Engineer: A serine in one of the target's loops offers its backbone to a binder glutamate. The target is a ribosomal L7Ae/L30e/S12e/Gadd45 family protein from Sporomusaceae, possibly one domain of it: MKPDAFKVSRKVVGIKQVSKAVERGEAVTVFVAADAEPRLVQGLLALLEKHNVPLDESATMQELGRACGIEVGASAVALLRDM

The starting design is a 71-residue minibinder: SEEDEGLSPVARIIKKDFIRRARKVVGDDEAKLRKFDRSFRLAYKNEVDGDDEEVIREFFDRVFEIVLAKQ

A model of the two together, with the target as the first chain:
């Protein structure tokens, strides 16, 4: 986890919002949960590769959820560039 | 119900199955069961975009473990 950038960046949580941010060129870094269901995240992973967005896969769904205050966990989180 | 409005018919059936599983673990504690129900609805809204039953079940398995650990 990269706590400095994570603490100060605007964020979106969840595969749906993260995918939109990547498509729009708004995502600086994306975290994808190491234990996420592969078929659930496969489209996002392909999108990240296509757009050359930095990917971090070191955290679990529970850890990402905790970092974002989401008790149910999160499969993906995007840090957004300032606009 | 109106509370299930964001869920597909397949997802509603699967959620009911997971609420039954939660009841076996936490008993008839309706407050805890409502927490499980809200958690599944929120997680589905954030993460799921299709109706593949196995994908939805695997996802809800993970959410179930996370929510249960917080009990």
């Amino acid at each position: 986890m990269k706590p400095d950038a994570f603490k100060v960046s605007r964020k979106v949580v969840g595969i749906k919002q993260v995918s939109k941010a990547v498509e729009r060129g708004e995502a600086v870094t994306v975290f994808v949960a190491a234990d996420a269901e592969p078929r659930l995240v496969q489209g996002l992973l392909a999108l990240l590769e296509k757009h050359n967005v930095p990917l971090d896969e070191s955290a679990t769904m529970q850890e990402l959820g905790r970092a974002c205050g989401i008790e149910v966990g999160a499969s993906a989180v995007a840090l957004l560039r300032d606009m | 119900s109106e509370e299930d409005e964001g869920l597909s018919p397949v997802a509603r059936i699967i959620k009911k199955d997971f609420i039954r599983r939660a009841r076996k673990v936490v008993g008839d504690d309706e407050a805890k069961l409502r927490k499980f129900d809200r958690s599944f609805r929120l997680a589905y809204k954030n993460e799921v975009d299709g109706d593949d039953e196995e994908v939805i079940r695997e996802f809800f398995d993970r959410v179930f473990e996370i929510v249960l650990a917080k009990q």

Analyst: Its second and third helices face the target. All structures and binding outcomes here are computed, not measured.

Engineer: Are the binder substitutions E47->D and K70->R favourable for binding?

Analyst: Yes, they are predicted to be, and this design becomes the running best. At the end of helix 2, D47 keeps the hydrogen bonds to the backbone of target I15 and S75, adds one to the S75 side chain, and trades contact with G14 for I15. R70 still rests against target E71, though near the like-charged R66. The shorter acid may fit better, but neither substitution is tested alone.

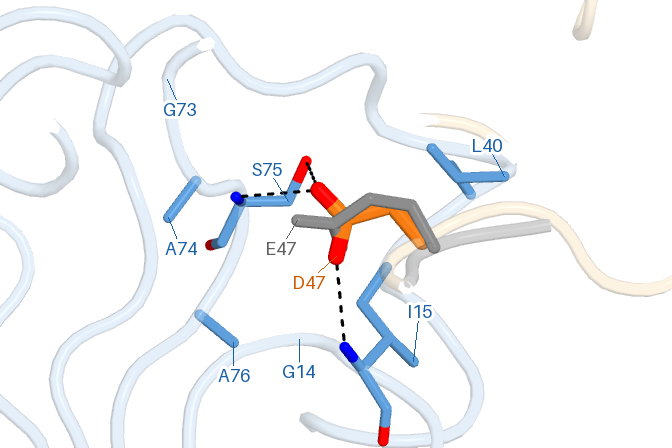
E47->D, with the old side chain gray, the new one orange, and target residues including G14, I15 and S75 blue. These views use one predicted model apiece and draw its polar contacts as dashes; the description keeps to bonds found in a majority of the models.

Engineer: Does the design with E54->F and E58->Y outperform the running best?

Analyst: No, predicted performance is on par, so neither is kept. In helix 3, F54 gives up a salt bridge to target R39 and only grazes E37. Y58 lies against target E37, removing a close pairing of negative charges. Loss and relief may cancel.

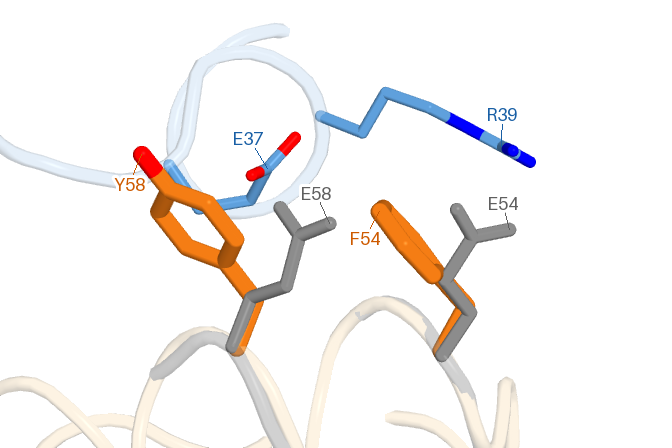
E54->F and E58->Y beside target E37 and R39.

Engineer: With N46->D, does the binder hold onto the target as well as before?

Analyst: No, it is predicted to hold on less well. Position 46 keeps its backbone hydrogen bonds to target I15 and K16, but binder L42 loses target V72, and D47 loses part of its grip on target S75. A second acid beside D47 may unsettle this end of helix 2.

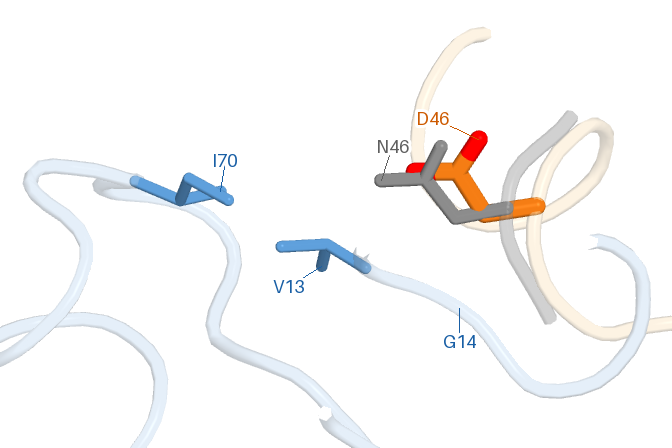
N46->D near target V13, G14 and I70.

Engineer: Does D47->Y improve recognition of the target?

Analyst: No, predicted recognition worsens sharply, and no reliable bound arrangement emerges. A bulky ring probably cannot reproduce the aspartate's hydrogen bonds to target I15 and S75.

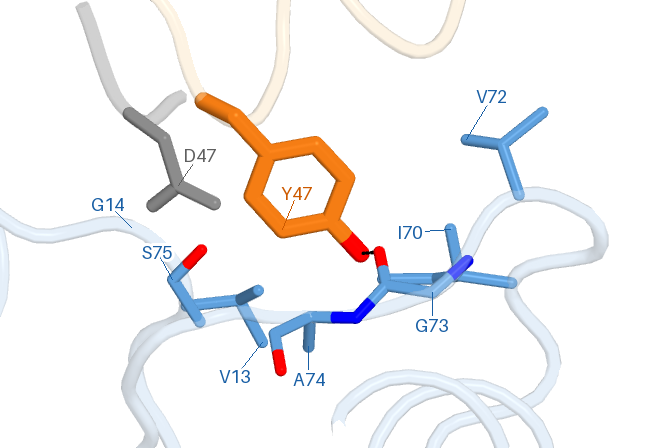
D47->Y with target G14, A74 and S75.

Engineer: Is E58->R a favourable change?

Analyst: Yes, the prediction is favourable, making this the running best. The glutamate sat near the like-charged target E37, whereas arginine lies against it in a salt bridge, plausibly turning repulsion into attraction. Nearby, binder D52 replaces E54 as the partner of target R39, and binder V55 gains contact with E37.

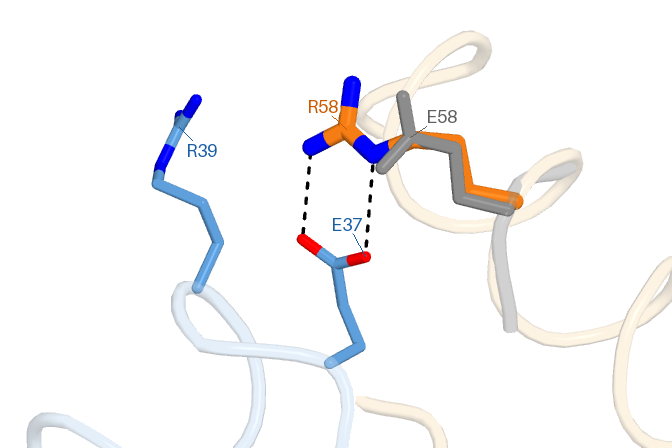
E58->R beside target E37 and R39.

Engineer: Does combining N46->Q, F59->H, V67->F and R70->K beat the running best?

Analyst: No, it is modelled as about equal and is set aside. Q46 preserves the backbone bonds to target I15 and K16, and K70 stays against target E71. H59 keeps target L40 but loses M61. F67 leaves target V72, as do binder L42 and A43, while V63 picks it up, perhaps compensating.

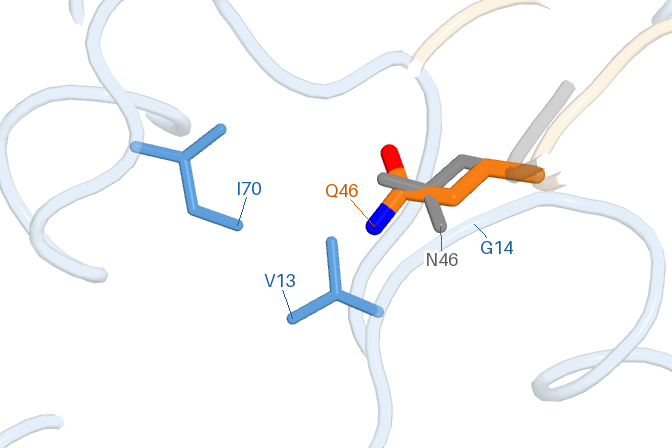
N46->Q near target V13, G14 and I70.

Engineer: Does the L68->A design still hold on as well?

Analyst: Yes, just as well in the prediction, so the running best stands. Neither side chain at this helix 3 position has a lasting target contact, although binder I66 slips off target V72.

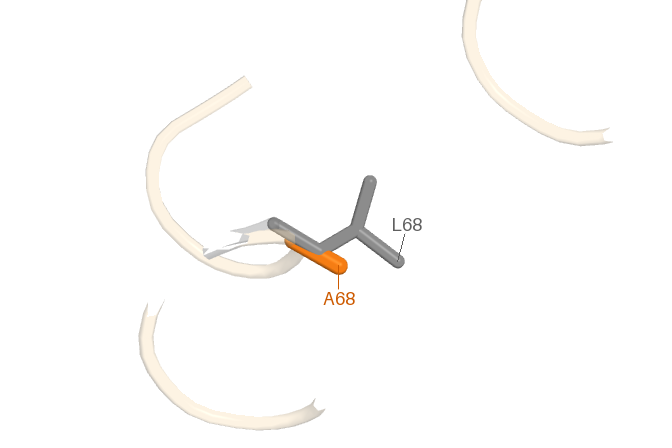
L68->A, with no target residue close enough to draw.

Engineer: Does L42->I confer better recognition?

Analyst: No, predicted recognition is unaffected, and leucine stays. Both isomers reach from helix 2 to target V72, so that contact seems tolerant of different branching.

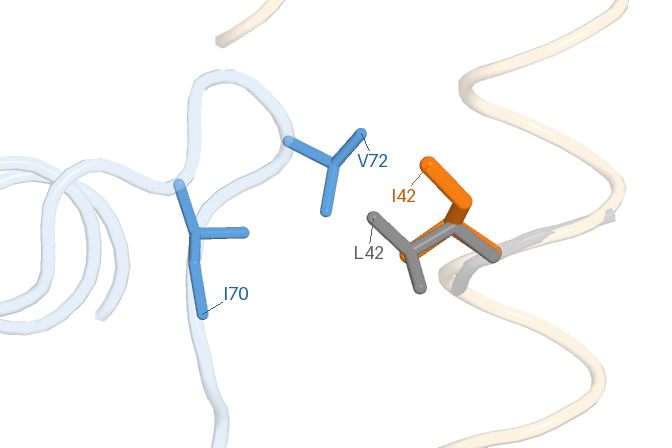
L42->I beside target I70 and V72.

Engineer: Are Y44->D and I66->L favourable together?

Analyst: No, they are predicted to be strongly unfavourable, leaving no dependable placement on the target. Y44 only brushed target K16, while I66 in helix 3 nestled against target M61, Q62, V72 and G73. Leucine might fit that patch poorly, or losing the tyrosine might destabilize helix 2; the effects cannot be separated.

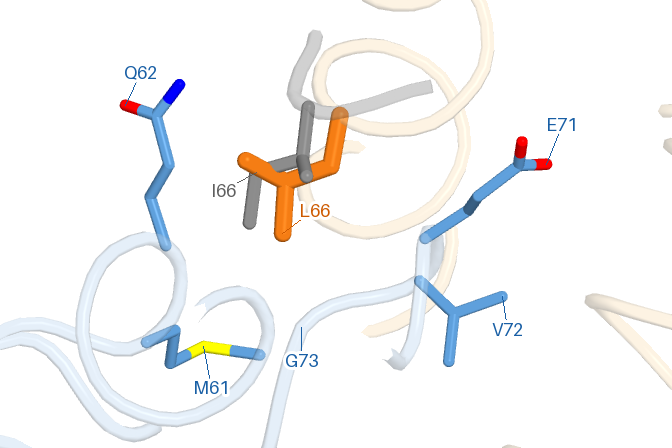
I66->L among target M61, Q62, V72 and G73.

Engineer: Is it correct that R58->K outperforms the running best?

Analyst: No, computed performance is level, and arginine stays. Lysine still lies against target E37, but without the salt bridge. Avoiding a negative charge here may therefore matter more than that particular bond.

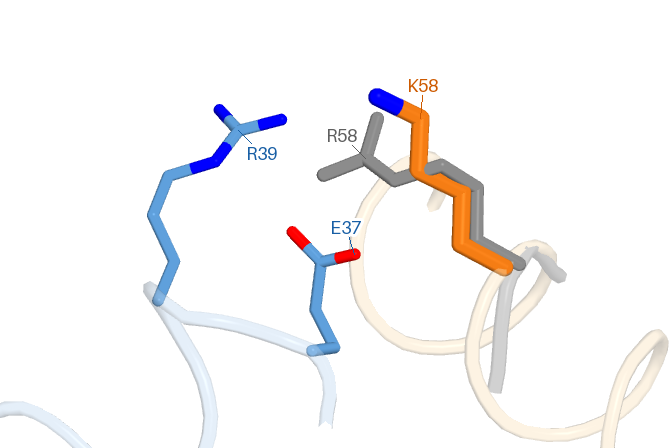
R58->K beside target E37 and R39.

Engineer: Does the binder keep its hold with D47->P?

Analyst: No, its predicted hold is far weaker, with no convincing complex. Proline has no carboxylate to offer target I15 and S75, and its ring may also distort the binder's backbone.

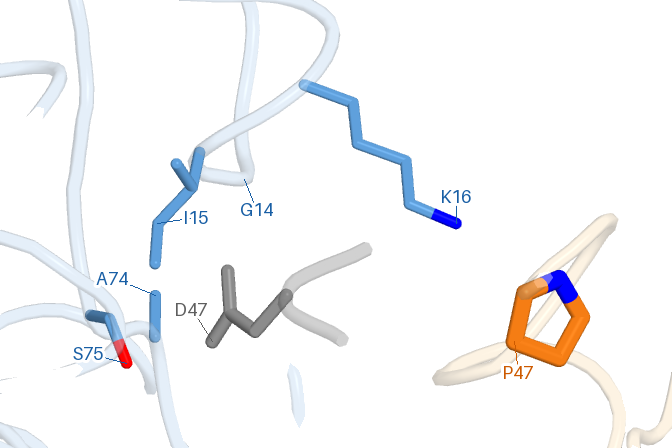
D47->P, laid onto the earlier design's pose, near target I15, K16 and S75.

Engineer: Do S39->A, N46->Y, V48->T and R70->K improve recognition?

Analyst: No, modelled recognition is much worse. Y46 reaches target V13 and I70, but binder positions 45, 46 and 48 all lose their backbone hydrogen bonds to target K16. A39 still touches target V72, and K70 bonds to the backbone of target E71. Disruption around K16 is a likely cause, though no single substitution can be blamed.

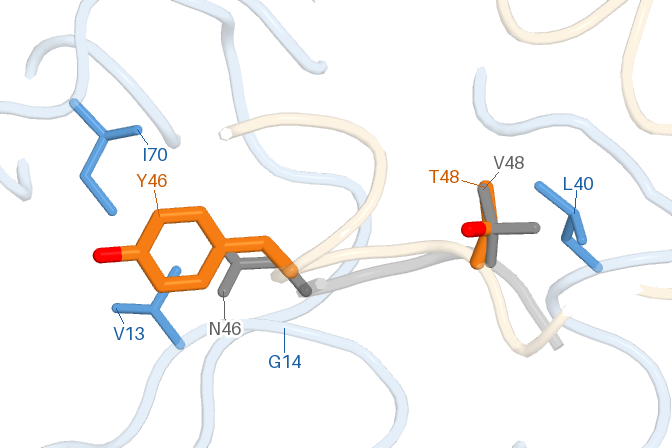
N46->Y and V48->T with target V13, G14, L40 and I70.

Engineer: Is pairing L42->P with V48->D favourable?

Analyst: No, it is computed to be very unfavourable, and the binder's position becomes uncertain. L42 touched target V72, and the backbone of loop residue V48 bonded to target K16. Proline may break helix 2, or another acid beside D47 may disturb the loop.

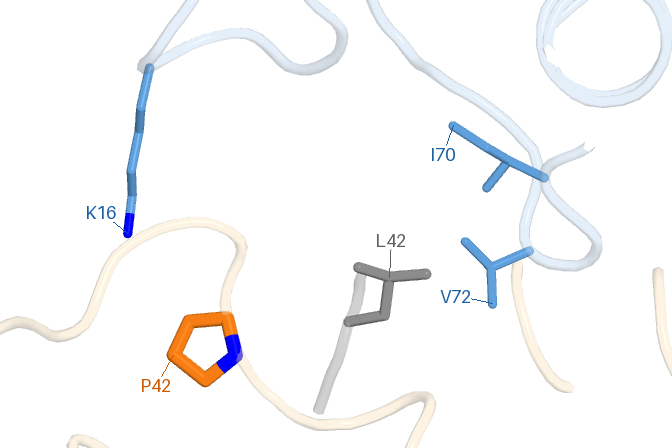
L42->P, laid onto the earlier design's pose, near target K16, I70 and V72.

Engineer: Does the design with S39->G, L42->F, D47->I and R70->K outperform the running best?

Analyst: No, it is predicted to underperform badly, without a trustworthy binding mode. Isoleucine cannot make the aspartate's side-chain bonds to target I15 and S75, which fits the earlier losses at 47. However, S39 and L42 both touched target V72, so flexible glycine or bulky phenylalanine could contribute.

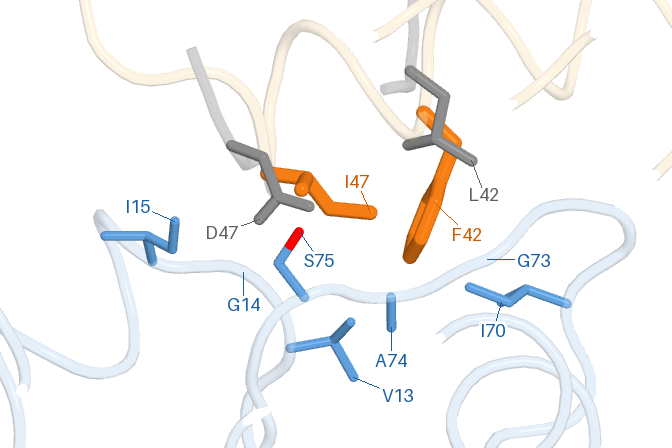
D47->I and L42->F with target I15, I70 and S75.

Engineer: Does the F59->V design hold on as well as before?

Analyst: No, it is expected to hold on far less well. From helix 3, phenylalanine spanned the hydrophobic target residues L40 and M61, while valine hardly reaches L40. Histidine kept L40 in an earlier combination that came out level, so reaching that leucine may be what counts.

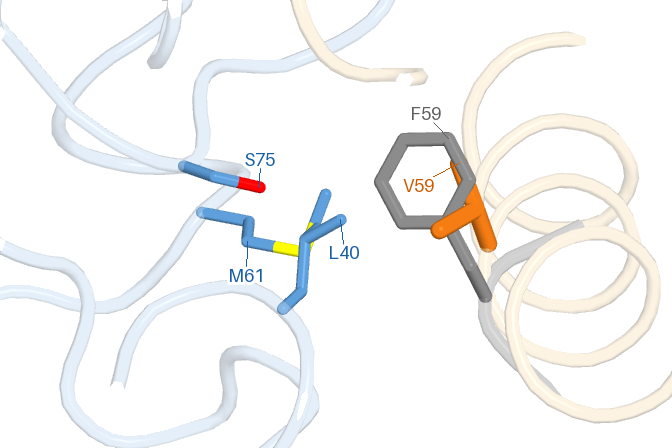
F59->V beside target L40, M61 and S75.

Engineer: Do G6->D, D37->A, L42->E and L68->A confer improved recognition?

Analyst: Yes, predicted recognition improves, and all four enter the running best. E42 touches target V72 as leucine did, and binder positions 6, 37 and 68 have no persistent target contact before or after. Binder N46 even loses target G14, and I66 loses V72. The contacts do not explain the gain, and L68->A alone was neutral.

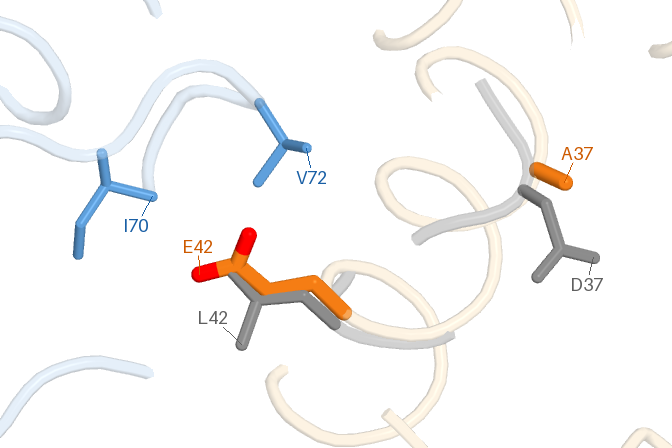
L42->E and D37->A with target I70 and V72.

Engineer: Are R58->H and I66->N favourable changes?

Analyst: No, together they are predicted to be highly unfavourable. H58 has a hydrogen bond to target E37 in place of the salt bridge. N66 keeps target Q62 and bonds to the V72 backbone, but leaves M61. The new polar bonds apparently do not repay the lost charge pairing and hydrophobic contact.

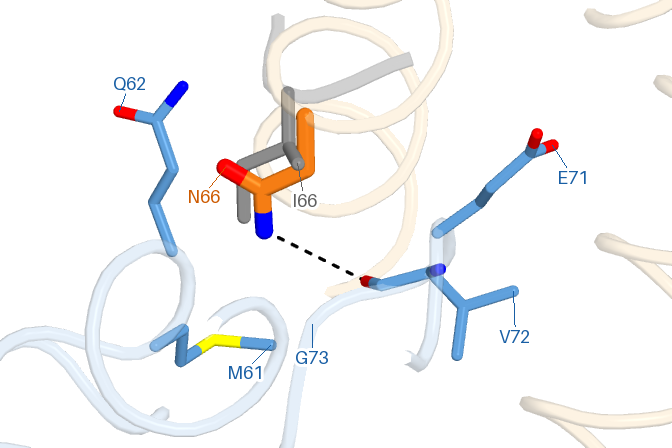
I66->N among target M61, Q62 and V72.

Engineer: Does the design with E42->L, D47->N, D49->V and Q71->L surpass the running best?

Analyst: No, its predicted binding falls far short. N47 keeps target I15 but loses the hydrogen bonds to S75. L42 still meets target V72, loop residue V49 settles against target K16, and L71 makes no stable contact. Losing the charge at 47 is a plausible cause, though it is not isolated.

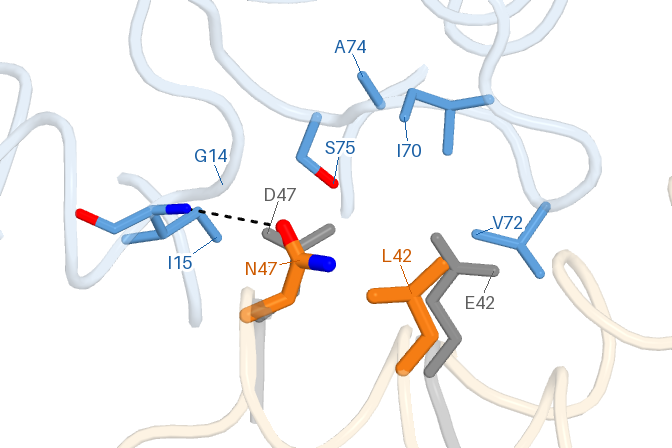
D47->N and E42->L with target I15, V72 and S75.

Engineer: Which design is best overall?

Analyst: The one carrying G6->D, D37->A, L42->E, E47->D, E58->R, L68->A and K70->R. It is predicted to bind far better than the start, with a confidently modelled interface: SEEDEDLSPVARIIKKDFIRRARKVVGDDEAKLRKFARSFREAYKNDVDGDDEEVIRRFFDRVFEIVAARQ

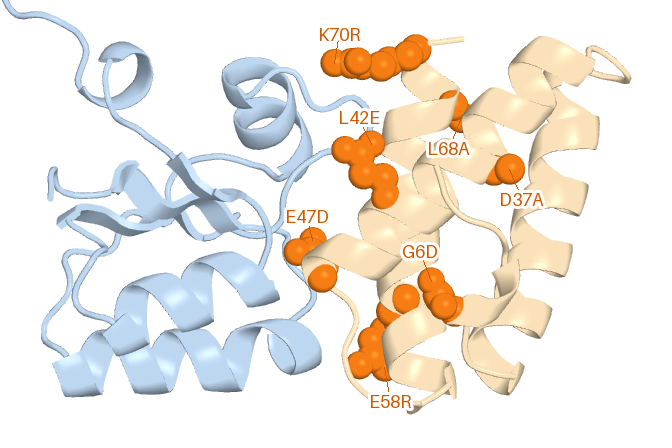
The final complex, with the target pale blue, the binder pale orange, and side chains that differ from the start as orange spheres.

Engineer: What does this target want from a binder?

Analyst: The predictions favour a short acid at binder position 47, bonded to target I15 and S75, with the backbone of 45, 46 and 48 placed to engage target K16. Along helix 3, they favour hydrophobic side chains with enough reach: V55 and F59 on target L40, and F59 and I66 on target M61.

Around that patch, the best model pairs opposite charges: binder R58 with target E37, R62 with target D35, D52 with target R39, and K35 with target E71. Lysine also serves at 58, and position 42 accepts leucine, isoleucine or glutamate against target V72.

The predictions disfavour acids at 46 and 58, tyrosine or proline at 47, and valine at 59. Combined substitutions also cast doubt on other uncharged residues at 47, proline in helix 2, and replacing V48 or I66.